# Side-chain replacements in a minibinder against an IS200/IS605 family transposase

A phenylalanine on a helix of the target, an IS200/IS605 family transposase, is ringed by side chains from the strands and loops of a 94-residue minibinder.

Target sequence: MFYNKRTQSLYDLNYYLVIATNQKKSYISEKQSTLLKRHFLKVAKTYSVHLLYWEYHDFYIEISFSVDKGQTSVSDFVAVFKSTSSFNIKKYFPEILDERIESKPFWNKGYFLKTLGSVSEKEKDEWLKKLK

Starting binder: MSEELRRKAEEFFNKVLEEFPDIIDLKEAEIPPMESEGQDGKPREGYLISLFAKSSDEIVEYSKKLAEKLGLTLRIIWFEEEDGVLIFLIVTLA

Modelled complex:
Amino acid sequence: MFYNKRTQSLYDLNYYLVIATNQKKSYISEKQSTLLKRHFLKVAKTYSVHLLYWEYHDFYIEISFSVDKGQTSVSDFVAVFKSTSSFNIKKYFPEILDERIESKPFWNKGYFLKTLGSVSEKEKDEWLKKLK
Amino acid sequence: MSEELRRKAEEFFNKVLEEFPDIIDLKEAEIPPMESEGQDGKPREGYLISLFAKSSDEIVEYSKKLAEKLGLTLRIIWFEEEDGVLIFLIVTLA
């Protein structure tokens, strides 16, 4: 949970994301996952995004993250991460590419994105009690 | 992507590459990378230029001036790696 002093607002914005390789190609091992996670953290700083959970699989990655600000475009963040990480993967792991991936994005076009969390009556009441 | 954005973005990309042929080691352009929705509920379009270069300072300063000249909004993300600098230039219509 994040309190924004400028707007005097309390945020608890958490997301679950799944991204998959183009055509479900099994390109992701520990080496690719390490590079992608490091890259995620770098892009996340620019968007005030905080990583909560990361789990790689052979053709997809499960990611949970929180957002500090209500104005952050989560879809923009995801798009920038996918595009920039595609470039980064191609630079450092060219040997895993075949002809089709070399001329196309590393990731499948779509992604799965859901919100996480539940509403706490206690947290609501505590925030209301602090209002002047 | 709008015809105006595509034309201006391609000019932007080509000029950056022409200005820094000795500094830029790798480059790629993608359209559209962005899926943000505008105020009317329609997707906003963007043009992403990805670079790997020996340094960022000259490219960043030139890109800011060029984007302003072409009527583009520019967002820059860059960070150092062991063997160079990753630079991502994102342009949209101003």

Every structure and effect on binding described here is a computed estimate, presumably reasonable but never measured. Each trial makes replacements in the binder and is compared with the baseline, the best design so far.

## 1. E30Q/L51V

E30Q/L51V is predicted to weaken binding. Binder Glu30, in a loop, hydrogen-bonds to target Ser83, while binder Leu51 grazes the target's ringed phenylalanine, Phe87. The variant cannot be placed reliably, so the cause is unresolved.

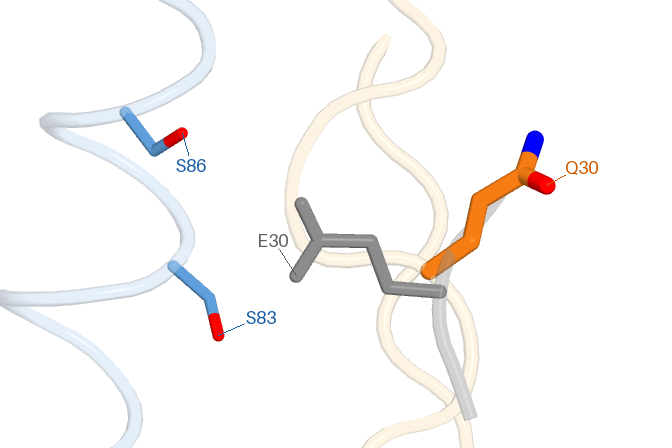
E30Q beside target Ser83 and Ser86, with the old side chain gray, the new one orange and target residues blue. Throughout, dashed lines are the polar contacts of just the one model drawn; some don't hold up in repeat predictions, and the text doesn't count them.

## 2. S36Q/F52Y/F88H

The calculation strongly disfavors S36Q/F52Y/F88H. In the baseline, Ser36 hydrogen-bonds to target Asp76, and Phe52 and Phe88 both lie against target Phe87. No dependable complex emerges, perhaps because a short polar contact and the aromatic packing change together.

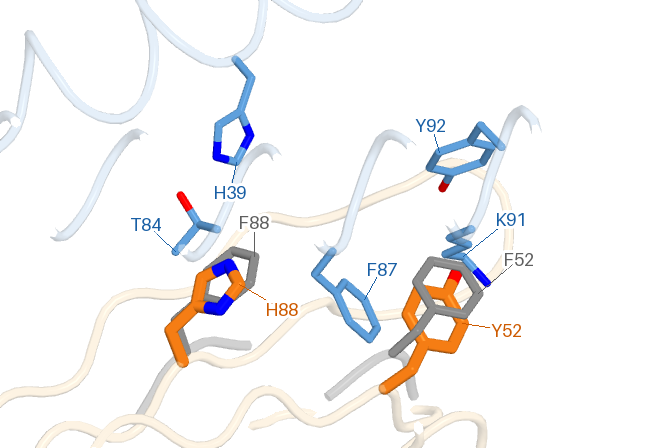
F88H and F52Y with target His39, Thr84, Phe87, Lys91 and Tyr92.

## 3. E80Y/L86F/F88D

E80Y/L86F/F88D is predicted to weaken binding greatly. Binder Glu80 is peripheral, but Leu86 and Phe88 on the fourth strand meet target Phe87. The new arrangement is uncertain, though burying an aspartate there would plausibly be costly.

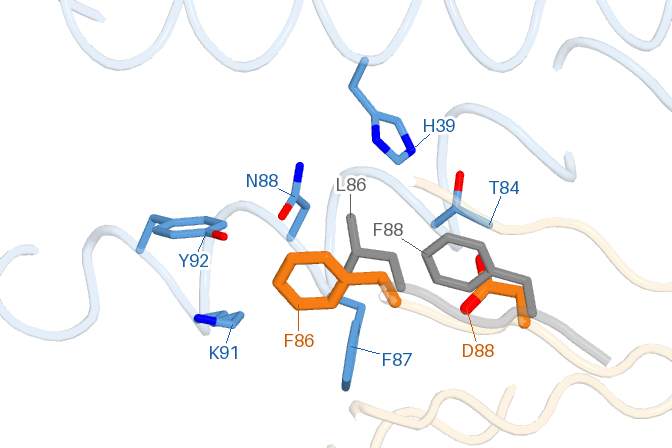
F88D and L86F with target His39, Thr84, Phe87, Asn88, Lys91 and Tyr92.

## 4. L48A/F79V

L48A/F79V is heavily disfavored by the calculation. Binder Leu48 covers target Ser83, and binder Phe79 rests on target His39 and Lys42. Both replacements remove nonpolar surface, which may explain why the variant finds no convincing fit.

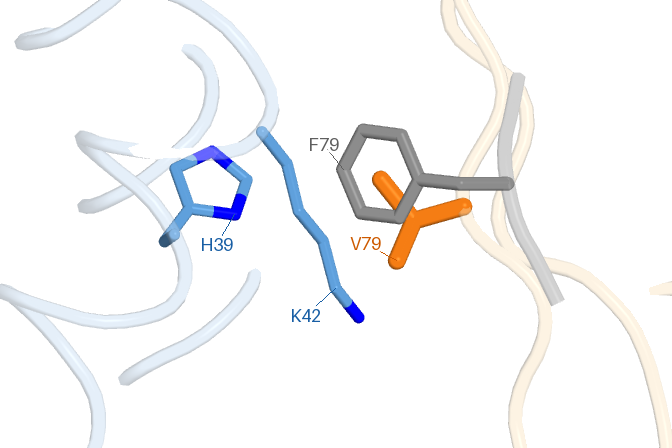
F79V with target His39 and Lys42.

## 5. F79N/D83E

Weaker binding is predicted for F79N/D83E. The first replacement removes the ring beside target His39. The second lengthens a loop residue that forms a salt bridge with target Lys91 and a hydrogen bond with target Tyr92. Either could matter, and the new contacts are undetermined.

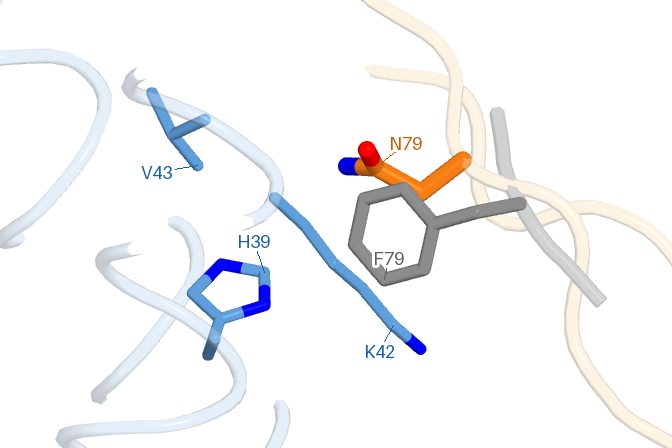
F79N with target His39, Lys42 and Val43.

## 6. E35D/F88A

E35D/F88A leaves predicted binding about unchanged and is not retained. Binder Asp35 makes a backbone hydrogen bond with target Ser75, while Ala88 gives up the former ring's packing. The binder shifts, losing three hydrogen bonds elsewhere but gaining contacts with target Val80 and Ser83. These changes may offset one another.

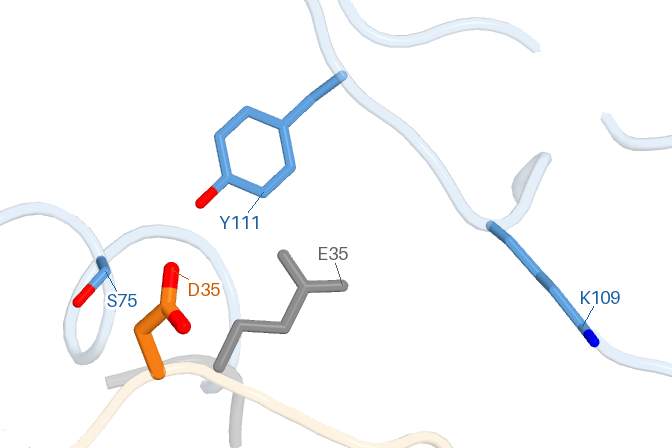
E35D with target Ser75, Lys109 and Tyr111.

## 7. L51V/R75K

The calculation disfavors L51V/R75K. Binder Arg75, on the third strand, lies against target Tyr47 and hydrogen-bonds to it; whether lysine does so is unclear. L51V also appears in trial 1 and may contribute to both losses.

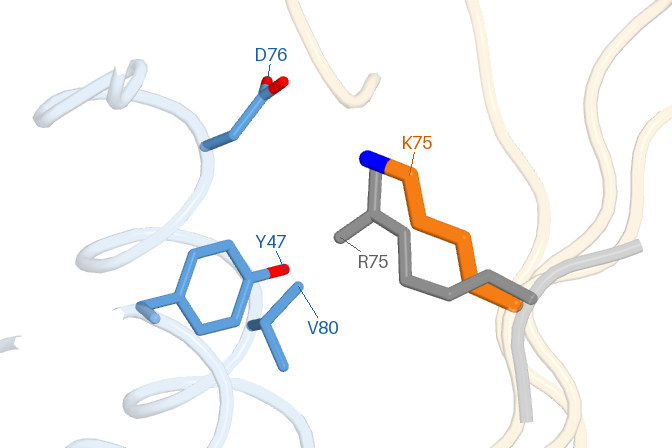
R75K with target Tyr47, Asp76 and Val80.

## 8. P33Q/L86Y

P33Q/L86Y is predicted to weaken binding sharply. Binder Pro33 only brushes target Ala79, whereas binder Leu86 presses against target Phe87. The variant's placement is unreliable, but together with trial 3 the result suggests that position 86 accommodates rings poorly.

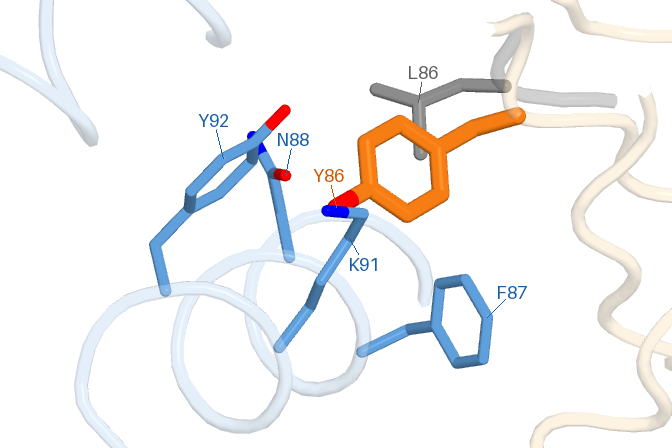
L86Y with target Phe87, Asn88, Lys91 and Tyr92.

## 9. E30Y/M34K/F52V

Much weaker binding is predicted for E30Y/M34K/F52V. The binder loses the carboxylate that bonds to target Ser83, gains a charge near target Val80, and gives up the ring spanning target Phe87 and Lys91. Without a trustworthy complex, the cause remains open.

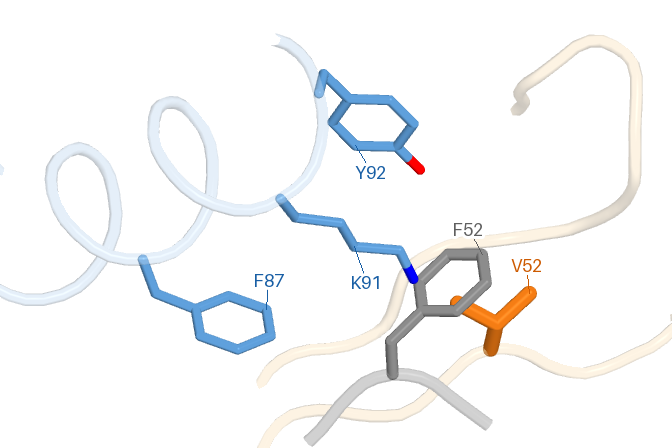
F52V with target Phe87, Lys91 and Tyr92.

## 10. F52Y/E81P

F52Y/E81P is strongly disfavored by the calculation. Tyrosine adds a hydroxyl to the ring facing target Phe87 and Lys91. Proline cannot keep binder Glu81's salt bridge with target Lys42 and may distort the third strand, although the resulting geometry is uncertain.

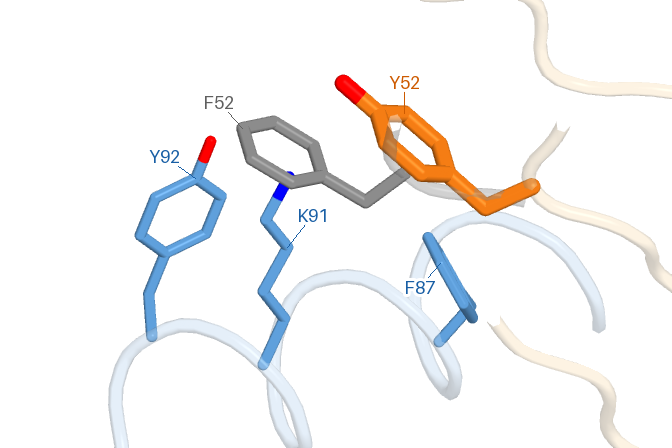
F52Y with target Phe87, Lys91 and Tyr92.

## 11. E30D/M34L/R75Q

E30D/M34L/R75Q is predicted to strengthen binding and becomes the baseline. Binder Asp30 and Gln75 preserve the hydrogen bonds to target Ser83 and Tyr47 with shorter side chains. Leu34, on the binder's first strand, settles against target Asp76, which methionine only skimmed. Binder Glu81 trades its salt bridge for contact with target Tyr92, and binder Leu86 reaches target Asn88. Closer packing may underlie the gain.

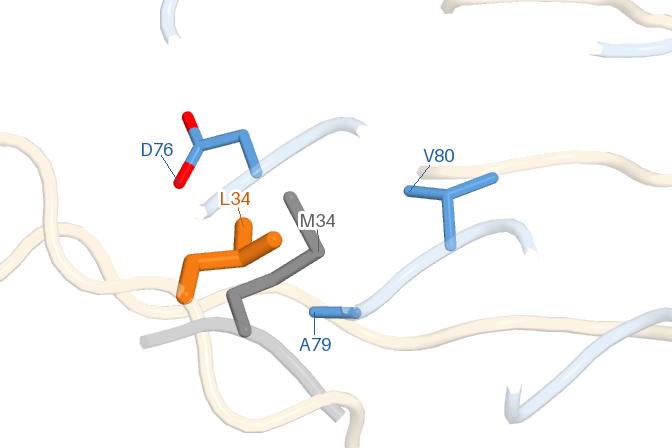
M34L with target Asp76, Ala79 and Val80.

## 12. E28N/T92R

The calculation favors E28N/T92R, and both replacements are carried forward. Binder Asn28 loses glutamate's salt bridge with target Lys90 and most of its contact with target Phe87. Binder Arg92 pairs with target Asp76 from a position that previously had no stable partner, and binder Leu34 moves onto target Ala79 and Val80. The gains at this end of the helix apparently outweigh the losses.

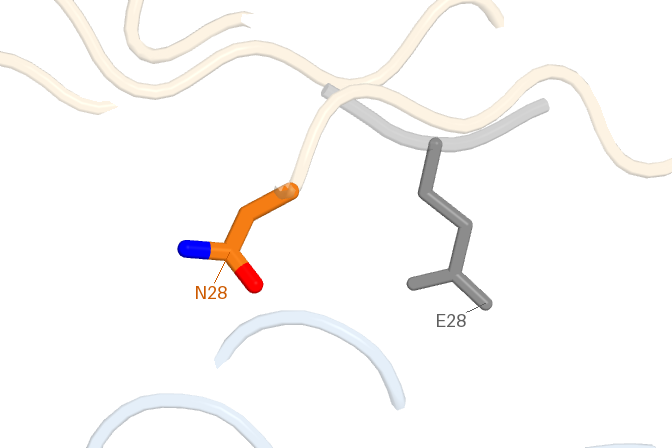
E28N, with no target residue near enough to draw.

## 13. S36F/F52Y

S36F/F52Y is predicted to weaken binding substantially. Binder Phe36 cannot make serine's hydrogen bond to target Asp76 and hardly contacts that residue or target Ser75. Binder Tyr52 retains only light contact with target Lys91. The larger side chains thus appear to fit less closely.

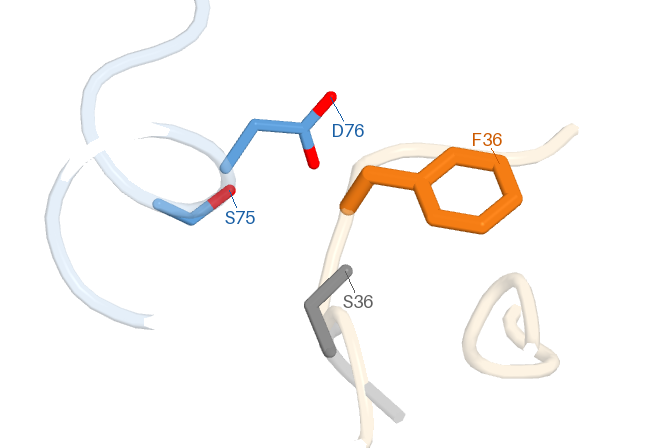
S36F with target Ser75 and Asp76.

## 14. L48R/F79Y

The calculation heavily disfavors L48R/F79Y. In the baseline, Leu48 sits against target Thr84, and Phe79 against target His39 and Lys42. No reliable complex results; an added charge and hydroxyl may be hard to accommodate at these packed positions.

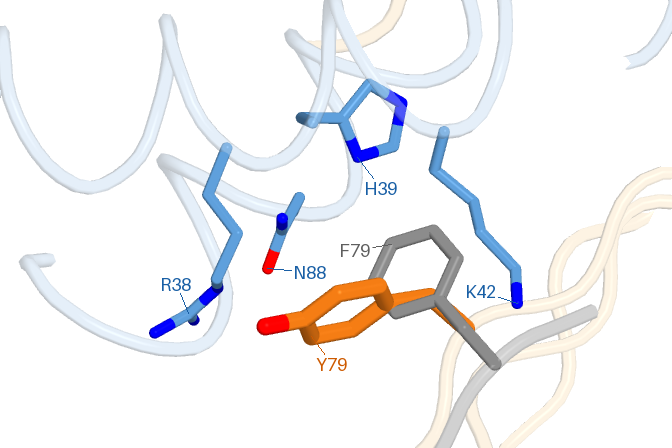
F79Y with target Arg38, His39, Lys42 and Asn88.

## 15. E37Q/S50W/F88H

For E37Q/S50W/F88H, far weaker binding is predicted. Binder Glu37 makes a backbone hydrogen bond with target Ser75, and binder Ser50 and Phe88 adjoin target Phe87. Tryptophan may crowd that ring, but the new contacts cannot be established.

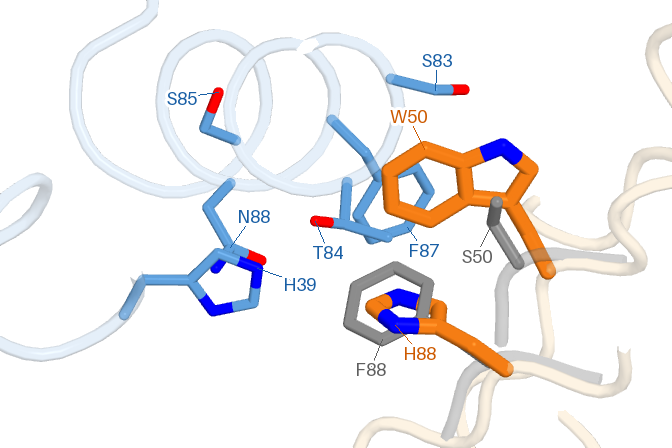
S50W and F88H with target His39, Ser83, Thr84, Ser85, Phe87 and Asn88.

## 16. W78I/F88H

W78I/F88H is predicted to strengthen binding and joins the baseline. Binder His88 keeps a ring against target Thr84 and Phe87 and adds a hydrogen bond to target Asn88, which phenylalanine cannot offer. Binder Ile78 only grazes target Lys42, but its neighbors Ile77, Phe79 and Glu81 gain contacts with target Val43, Thr84 and His39, respectively. Neither replacement is tested alone, though the result suggests that the losses in trials 2 and 15 depend on the changes accompanying F88H.

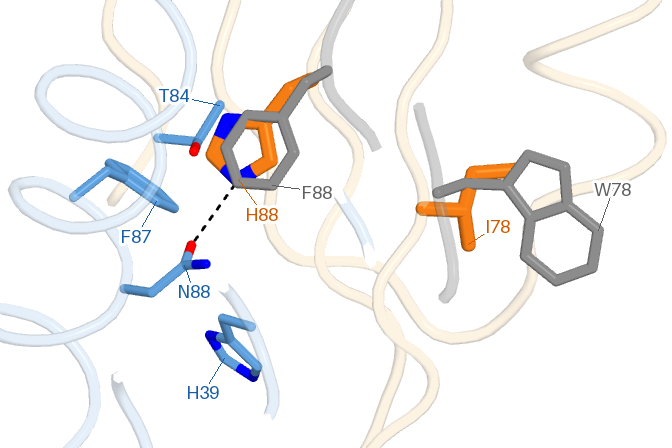
F88H and W78I with target His39, Thr84, Phe87 and Asn88.

## 17. L48Y/S50L

L48Y/S50L is strongly disfavored by the calculation. Binder Tyr48 keeps contact with target Ser83 but loses target Thr84, while binder Leu50 still meets target Phe87. The binder shifts, gaining contacts at target Phe87 and Lys91 but lifting its Leu34 off target Ala79 and Val80. Extra bulk on the second strand probably drives this movement.

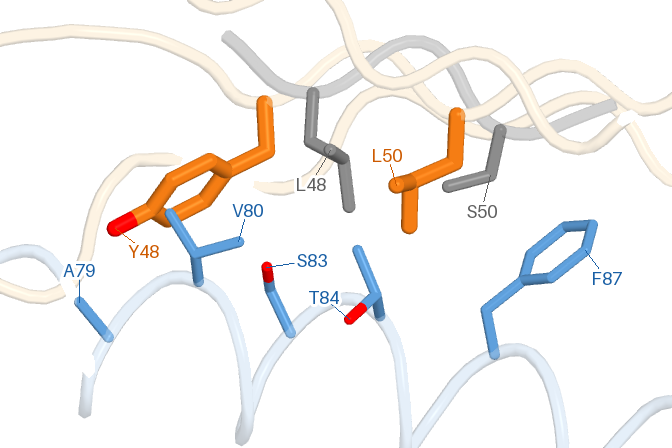
L48Y and S50L with target Ala79, Val80, Ser83, Thr84 and Phe87.

## Final design

The best design is that of trial 16, carrying E28N/E30D/M34L/R75Q/W78I/F88H/T92R. It is predicted to bind far more strongly than the starting binder, with a confidently modelled interface.

Final binder: MSEELRRKAEEFFNKVLEEFPDIIDLKNADIPPLESEGQDGKPREGYLISLFAKSSDEIVEYSKKLAEKLGLTLQIIIFEEEDGVLIHLIVRLA

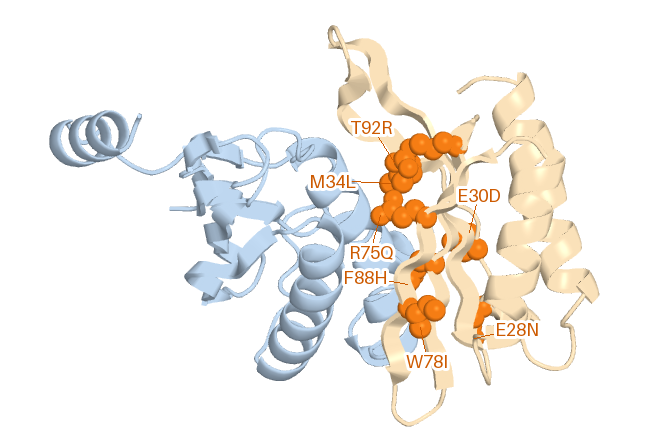
The final complex, with the target pale blue, the binder pale orange and side chains that differ from the start as orange spheres.

## What the target wants from a binder

The predictions favor a largely nonpolar sheet laid across the target's helices. Binder Leu34 and Ile90 cover target Val80, Leu48 covers target Ser83 and Thr84, and Phe79 spans target His39 and Thr84. Around target Phe87 and Lys91, the preferred binder residues are a small Ser50, an aromatic Phe52, an aliphatic Leu86 and a His88 that both packs and hydrogen-bonds.

Polar partners are favored at the edges: binder Ser36, Arg44 and Arg92 for target Asp76, Gln75 for target Tyr47, and acidic Glu81 and Asp83 for target Arg38 and Tyr92.

Because replacements are always combined, preferences at single positions are inferences. With that caveat, the predictions advise against bulk at binder positions 36 and 50, rings at 86, aspartate at 88, and replacing Leu48, Phe52 or Phe79, even with tyrosine.